The surface this nanobody covers, on an Xcc1710-like domain-containing protein from Piscirickettsia, is a helical stretch bearing both hydrophobic and charged side chains, together with neighbouring strand and loop residues. Every structure and outcome described here is computed, and none has been measured.

Target sequence: MQFSRDIIEQKFFIRSFENNTFKINDQSYETSLLVSHDSLTPWQKTQLSELTEEDFKTLSALEVEVILLGTGAKQHFLPFHQQKILLMKGIGIEAMSTHAACKTYNILVAEGRKVAALLLMQ

Starting nanobody: QVQLQESGGGLVQPGGSLRLSCAASGFTISDDAMSWVRQAPGEGREWVSSIYFGGSLKYYADSVKGRFTIARDNVKNTLYLLMDSLKSDDTAVYYCARYDYEEFRLGSWGQGTQVTVSS

Folding the sequences together gives this model.
Amino acid sequence: MQFSRDIIEQKFFIRSFENNTFKINDQSYETSLLVSHDSLTPWQKTQLSELTEEDFKTLSALEVEVILLGTGAKQHFLPFHQQKILLMKGIGIEAMSTHAACKTYNILVAEGRKVAALLLMQ
Amino acid sequence: QVQLQESGGGLVQPGGSLRLSCAASGFTISDDAMSWVRQAPGEGREWVSSIYFGGSLKYYADSVKGRFTIARDNVKNTLYLLMDSLKSDDTAVYYCARYDYEEFRLGSWGQGTQVTVSS
Repeated sequence: MQFSRDIIEQKFFIRSFENNTFKINDQSYETSLLVSHDSLTPWQKTQLSELTEEDFKTLSALEVEVILLGTGAKQHFLPFHQQKILLMKGIGIEAMSTHAACKTYNILVAEGRKVAALLLMQ
Repeated sequence: QVQLQESGGGLVQPGGSLRLSCAASGFTISDDAMSWVRQAPGEGREWVSSIYFGGSLKYYADSVKGRFTIARDNVKNTLYLLMDSLKSDDTAVYYCARYDYEEFRLGSWGQGTQVTVSS
């Protein structure tokens, strides 16, 4: 397996998630985040139960193969109805703990896959 | 101490099937990304398949899509590769490997199991 490192293009990698703080490319963030290799935006919600159909419509506009959903300290299930709009666009979604999502995100980005992570601080 | 041990290889005719196993010890297999990698005689290593956290996220090399299935049994701490519709080009030593999250590459490897597909 070959990992590509492009000095001209700096990708977002999550160095750590400790004490409710993400470290991403030498910057610290204390909020939930939506992150991809070339985009990093704050997310206002912290709990899976707060996500709405409008949130999933927003996620469905992303040009990714898969969205990793970090649901906080423990993995929580995502209701099928909320997944439907993503599946119709050919976008997979995988719920897991936020810590696991950070680790999985880094691997998939390093492998050159199109991935986004919605990292909740629940 | 991390250990990975593959088994289930053997001689099989084209079109046949095999199930490879990789017994893991020293870590919990569901907590890591795991891969199958193969090496044919005189060739470099070729990535075959990976499985990630939760077990439903899986990827396959184009050469094996639709024929191979990666799976794991978290109770037995064992990774599997179910191989169907085998071809002579699938002849190789098959290794399971554990991802190294600090170096962002495959780090721990098993000893391998030989798969030979011959007519």

Residues are numbered sequentially along each chain, not by an antibody scheme. All mutations are in the binder, and each variant is made from and compared with the incumbent, the best design so far.

Q: Ile29 in CDR1 has no steady target contact, while Phe104 in CDR3 rests on target Asn106. What comes of mutating Ile29 to Val and Phe104 to Leu?

A: The variant ranks better and becomes the incumbent. Leu104 keeps target Asn106 and adds Phe13 and Ala110, although framework Trp47 leaves target Met1. Val29 makes no steady contact, so the likelier contributor is leucine fitting this largely hydrophobic patch, but the mutations are not tested apart.

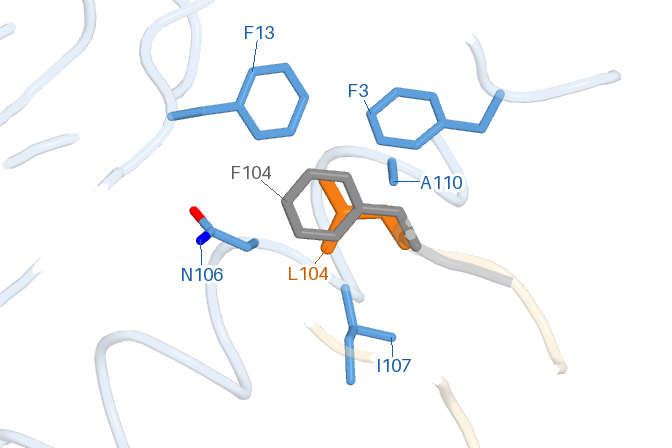
Phe104 to Leu near target Phe13, Asn106 and Ala110, with the old side chain gray, the new one orange and target residues blue. The close-ups each come from a single predicted structure, whose polar contacts are dashed; some don't hold up in repeat predictions, and the text doesn't count them.

Q: In CDR2, Phe53 lies against target Ala100. Gly55, like Ser30 in CDR1, has no stable contact. How do Ser30 to Asn, Phe53 to Pro and Gly55 to Ser fare?

A: Together they are predicted to boost binding, and all are kept. Pro53 only grazes the target, Ser55 meets target Met96, and Asn30 stays free. Binder Leu104 loses target Asn106, but target Lys103 gains a salt bridge to binder Asp32 and a hydrogen bond to the backbone of binder Asp31. Removing the bulky ring may let CDR1 reach that lysine.

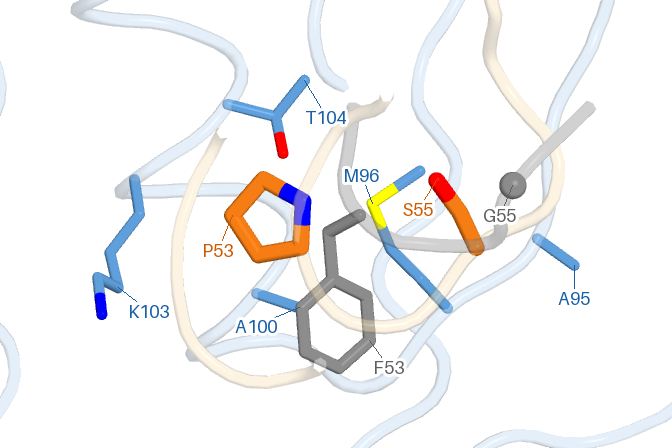
Phe53 to Pro and Gly55 to Ser, with target Met96, Ala100, Lys103 and Thr104.

Q: Pro53 brushes target Met96, Ala100, Lys103 and Thr104. In CDR3, Leu104 contacts target Phe13 and Ala110, and Leu106 has no steady partner. What about Pro53 to Phe, Leu104 to Arg and Leu106 to Ala?

A: This combination is expected to reduce affinity, so the incumbent stands. Phe53 covers target Ala100, Lys103, Thr104 and Ile107, and binder Tyr59 gains target Leu108, yet the CDR1 bonds to Lys103 vanish. Arg104 retains only target Phe13, and Ala106 has no partner. The added packing probably cannot repay the lost polar bonds and leucine contact.

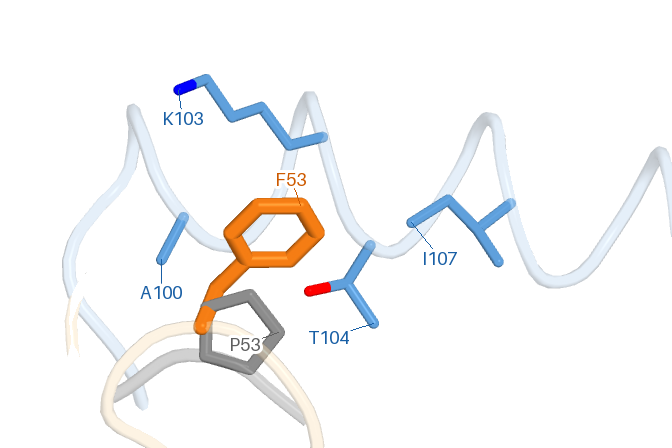
Pro53 to Phe beside target Ala100, Lys103, Thr104 and Ile107.

Q: Neither Asn30 nor CDR3's Arg105 steadily touches the target, whereas Leu104 sits on target Phe13 and Ala110. What follows from Asn30 to Ser, Leu104 to Gly and Arg105 to Lys?

A: The variant is predicted to bind more weakly and is dropped. None of the new residues holds a contact, though binder Tyr52 settles against target Glu111 and binder Tyr101 hydrogen-bonds to the backbone of target Ile14. The likely cost is glycine, which leaves the hydrophobic patch uncovered and may loosen the loop.

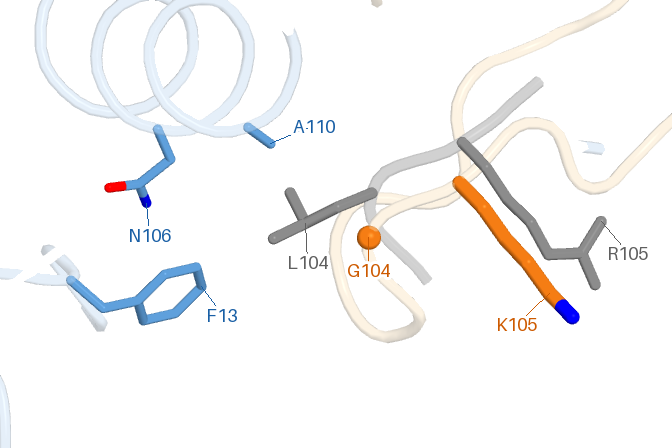
Leu104 to Gly and Arg105 to Lys, with target Phe13, Asn106 and Ala110.

Q: Tyr59 in CDR2 leans on target Arg113. What does Tyr59 to Asp do alone?

A: It is expected to hurt, and tyrosine stays. Asp59 forms a salt bridge with target Arg113, and binder Pro53 closes on target Ala100 and Lys103. However, the new carboxylate lies near target Glu111. Repulsion between like charges, plus loss of the ring, plausibly outweighs the bridge.

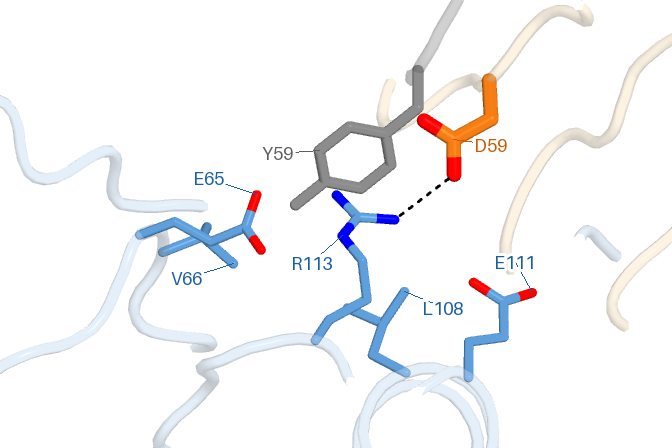
Tyr59 to Asp among target Leu108, Glu111 and Arg113.

Q: Leu104 offers target Phe13 and Ala110 a nonpolar side chain. How does Leu104 to Gln compare?

A: It ranks about the same, and the incumbent is retained. Gln104 only skims target Gln10, Phe13, Asn106 and Ala110. Meanwhile binder Trp47 and Leu106 reach target Met1, and binder Tyr52 rests on target Glu111, which may compensate. A polar residue of similar size seems tolerable here.

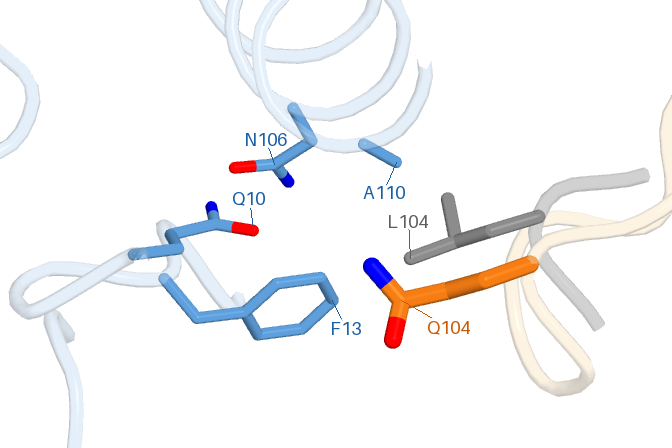
Leu104 to Gln, with target Gln10, Phe13, Asn106 and Ala110.

Q: In CDR2, Gly54 lightly touches target Gln75, Met96 and Ala100, as Ser56 does target Glu94. What is the effect of Gly54 to Tyr with Ser56 to His?

A: The pair is predicted to diminish binding and is discarded. Tyr54 lies on target Ala100 and His56 remains marginal at target Glu94, while binder Ser55 loses target Met96. Replacing a flexible glycine with a large ring may reshape the turn.

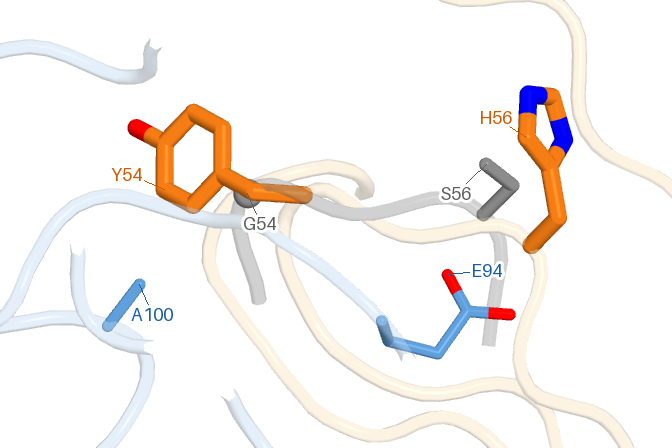
Gly54 to Tyr and Ser56 to His near target Glu94 and Ala100.

Q: Ser56 grazes target Glu94, and Tyr99 in CDR3 presses on target Ile107. What happens with Ser56 to Asn and Tyr99 to Val?

A: The variant is predicted to bind more tightly and takes over as incumbent. Both new residues keep their predecessors' contacts, and the gains lie elsewhere: binder Tyr52 against target Glu111, binder Leu104 against target Asn106, and a hydrogen bond from binder Tyr101 to the target's Ile14 backbone. Perhaps the compact valine lets its neighbours settle closer, though Asn56 may contribute.

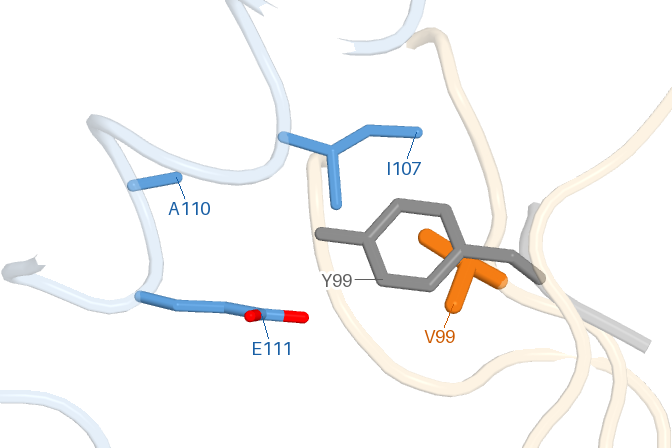
Tyr99 to Val beside target Ile107, Ala110 and Glu111.

Q: Tyr52 in CDR2 spans target Thr104, Ile107, Leu108 and Glu111, hydrogen-bonding to the glutamate. Gly54 skims target Gln75, Met96 and Ala100. Where do Tyr52 to Lys and Gly54 to Val lead?

A: The variant ranks far worse and is set aside. It cannot be placed reliably on the target, so there are no new contacts to read. Lysine could in principle pair with the glutamate, but probably cannot replace the ring's broad packing, and valine may also strain the turn.

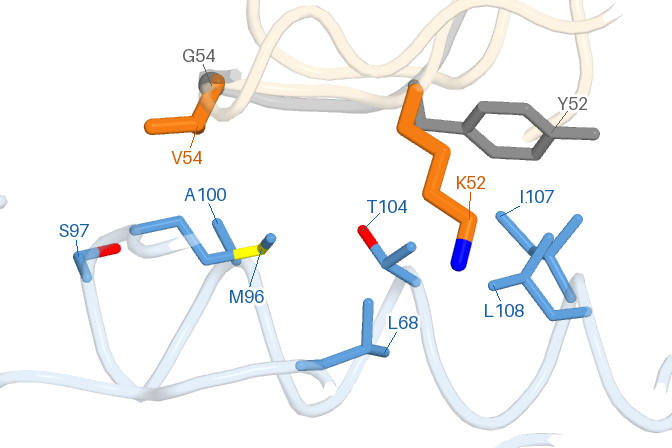
Tyr52 to Lys and Gly54 to Val, overlaid on the earlier design's pose, with target Met96, Ala100, Thr104, Ile107 and Leu108.

Q: Pro53 sits lightly by target Met96, Ala100, Lys103 and Thr104. Tyr101 in CDR3 contacts target Lys103, Asn106 and Ile107, hydrogen-bonding to Asn106 and the Ile14 backbone. What results from Pro53 to Trp and Tyr101 to Phe?

A: They are expected to reduce affinity sharply, and neither is kept. Trp53 lies across target Lys103, Thr104 and Ile107, while Phe101 retains Lys103 and Ile107 without hydrogen bonds. The CDR1 bonds to target Lys103 disappear, as does binder Tyr52's packing against target Glu111. As with Phe53, a large ring seems to keep CDR1 from the lysine.

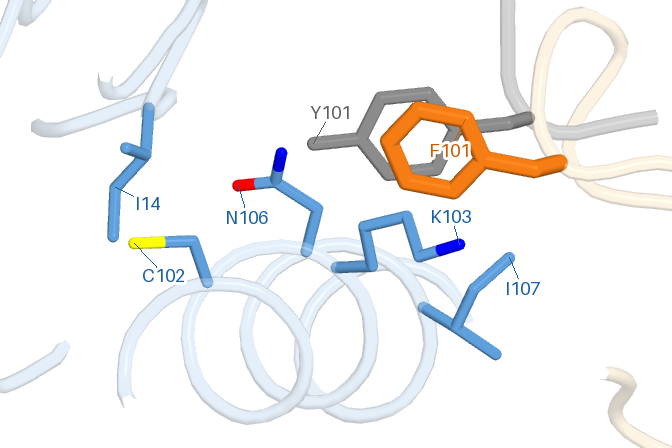
Tyr101 to Phe, with target Ile14, Lys103, Asn106 and Ile107.

Q: Ser50 in CDR2 just reaches target Glu111, Tyr101 has the contacts given above, and Leu104 covers target Phe13, Asn106, Ile107 and Ala110. How do Ser50 to Ile, Tyr101 to Val and Leu104 to Tyr perform?

A: The variant ranks worse, leaving the incumbent in place. Ile50 meets target Met1, Val101 touches target Phe13, Asn106 and Ile107, and binder Pro53 gains target Lys103. Tyr104 contacts target Phe3, Arg5 and Ala110 and hydrogen-bonds to Gln10. Tyrosine may be too large for leucine's niche, but the contacts single out no cause.

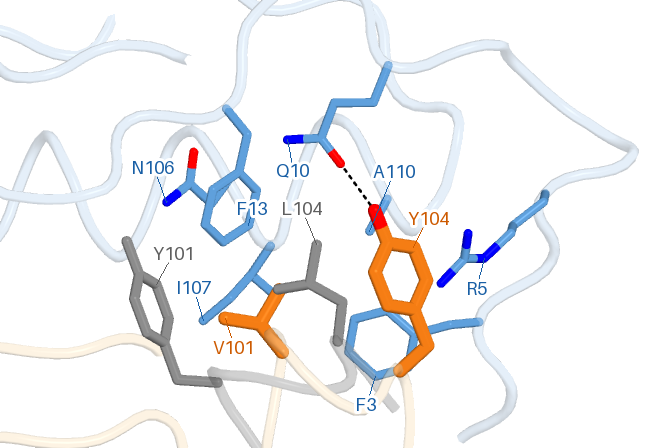
Leu104 to Tyr and Tyr101 to Val among target Phe3, Arg5, Gln10, Phe13 and Ile107.

Q: Tyr101 still rests on target Lys103, Asn106 and Ile107 and hydrogen-bonds to Asn106 and the Ile14 backbone. What does Tyr101 to Ser do by itself?

A: It is expected to enhance affinity and is carried forward. Ser101 keeps only the contact with target Ile107, so the contacts do not explain the gain. The tyrosine's hydrogen bonds appear dispensable, which suggests that their loss is not the main problem in the Phe101 and Val101 variants.

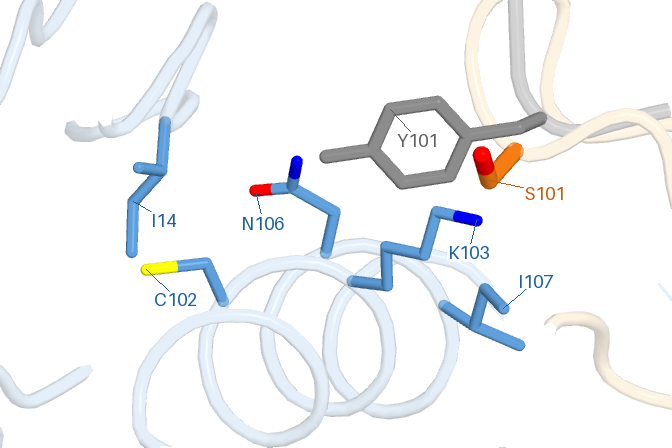
Tyr101 to Ser near target Ile14, Lys103, Asn106 and Ile107.

Q: Tyr52 holds target Thr104, Ile107, Leu108 and Glu111, Val99 contacts target Phe3 and Ile107, and Arg105 brushes target Phe3 and Arg5. What comes of Tyr52 to Trp, Val99 to Tyr and Arg105 to Trp?

A: The variant is predicted to bind far more weakly and is dropped. No dependable binding arrangement emerges. Tryptophan lacks the hydroxyl that Tyr52 offers target Glu111, and the added rings may crowd the interface, but no single mutation can be blamed.

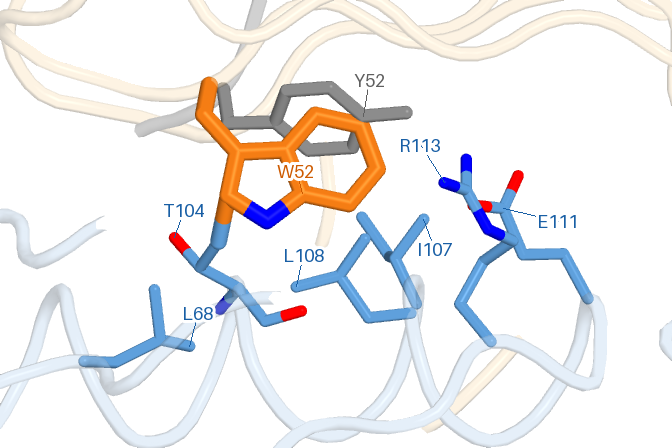
Tyr52 to Trp, with target Thr104, Ile107, Leu108 and Glu111.

Q: Pro53 now nestles against target Ala100 and Lys103, and Ser55 against target Met96. What about Pro53 to Leu with Ser55 to Gln?

A: These mutations are expected to hurt badly, so the incumbent stays. Leu53 keeps only target Ala100. Gln55 leaves target Met96, and both it and binder Asn56 make backbone hydrogen bonds to target Glu94. This suggests that CDR2 rearranges, perhaps because proline no longer restrains it.

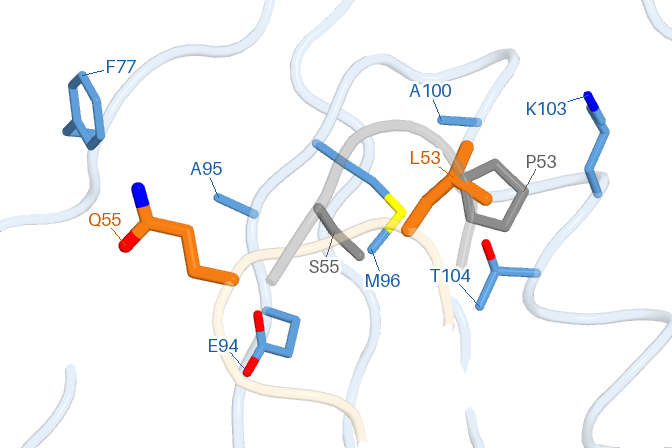
Pro53 to Leu and Ser55 to Gln beside target Glu94, Met96, Ala100 and Lys103.

Q: Pro53 contacts target Ala100 and Lys103, CDR3's Glu102 grazes target Phe13, and Leu104 covers target Phe13, Asn106, Ile107 and Ala110. How do Pro53 to Leu, Glu102 to Leu and Leu104 to Gly fare?

A: They are predicted to diminish binding greatly and are not adopted. Leu53 meets target Ala100, Lys103 and Thr104, and Leu102 meets target Phe13. However, Gly104 only skims target Met1 and Ala110, and binder Ser55 loses target Met96. The new leucines probably cannot make up for an uncovered patch and a disturbed CDR2 turn.

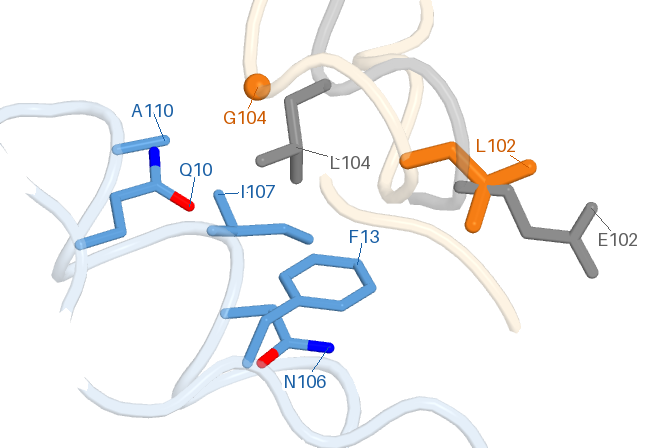
Leu104 to Gly and Glu102 to Leu, with target Phe13, Asn106, Ile107 and Ala110.

The best design overall carries Ile29 to Val, Ser30 to Asn, Phe53 to Pro, Gly55 to Ser, Ser56 to Asn, Tyr99 to Val, Tyr101 to Ser and Phe104 to Leu. It ranks far better than the start, and its interface is predicted with confidence.

Final nanobody: QVQLQESGGGLVQPGGSLRLSCAASGFTVNDDAMSWVRQAPGEGREWVSSIYPGSNLKYYADSVKGRFTIARDNVKNTLYLLMDSLKSDDTAVYYCARVDSEELRLGSWGQGTQVTVSS

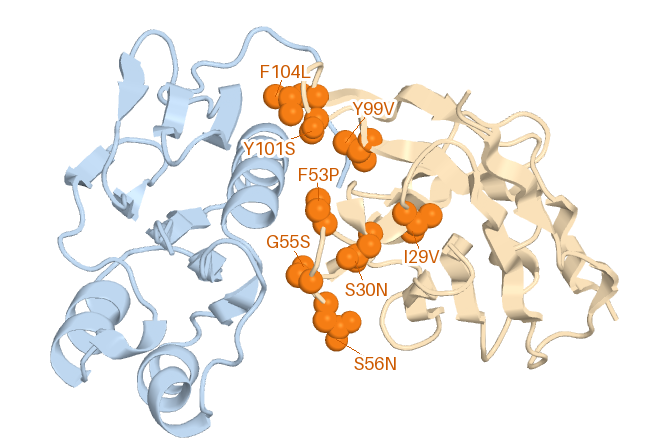
The whole final complex, with the target pale blue, the binder pale orange and side chains that differ from the start as orange spheres.

The predictions favor a binder that surrounds target Ile107 with an aromatic anchor and compact neighbours. Binder Tyr52 lies along the helix and hydrogen-bonds to target Glu111, while small Val99 and Ser101 meet the isoleucine from CDR3. Binder position 104 suits a medium-sized, uncharged side chain over target Phe13 and Ala110, with leucine and glutamine ranking alike. In CDR2, the favored Pro53, Gly54 and Ser55 turn reaches target Met96 and Ala100 and appears to leave target Lys103 available to binder Asp31 and Asp32. Binder Tyr59 covers target Leu108 and Arg113.

The predictions disfavor a negative charge at binder position 59, close to target Glu111. On the evidence of combined mutations only, they also disfavor replacing Tyr52, adding bulk at positions 53 to 55, and putting glycine, arginine or tyrosine at 104. Fit appears to matter more than added bonds, since several variants gain a hydrogen bond or salt bridge and still rank worse.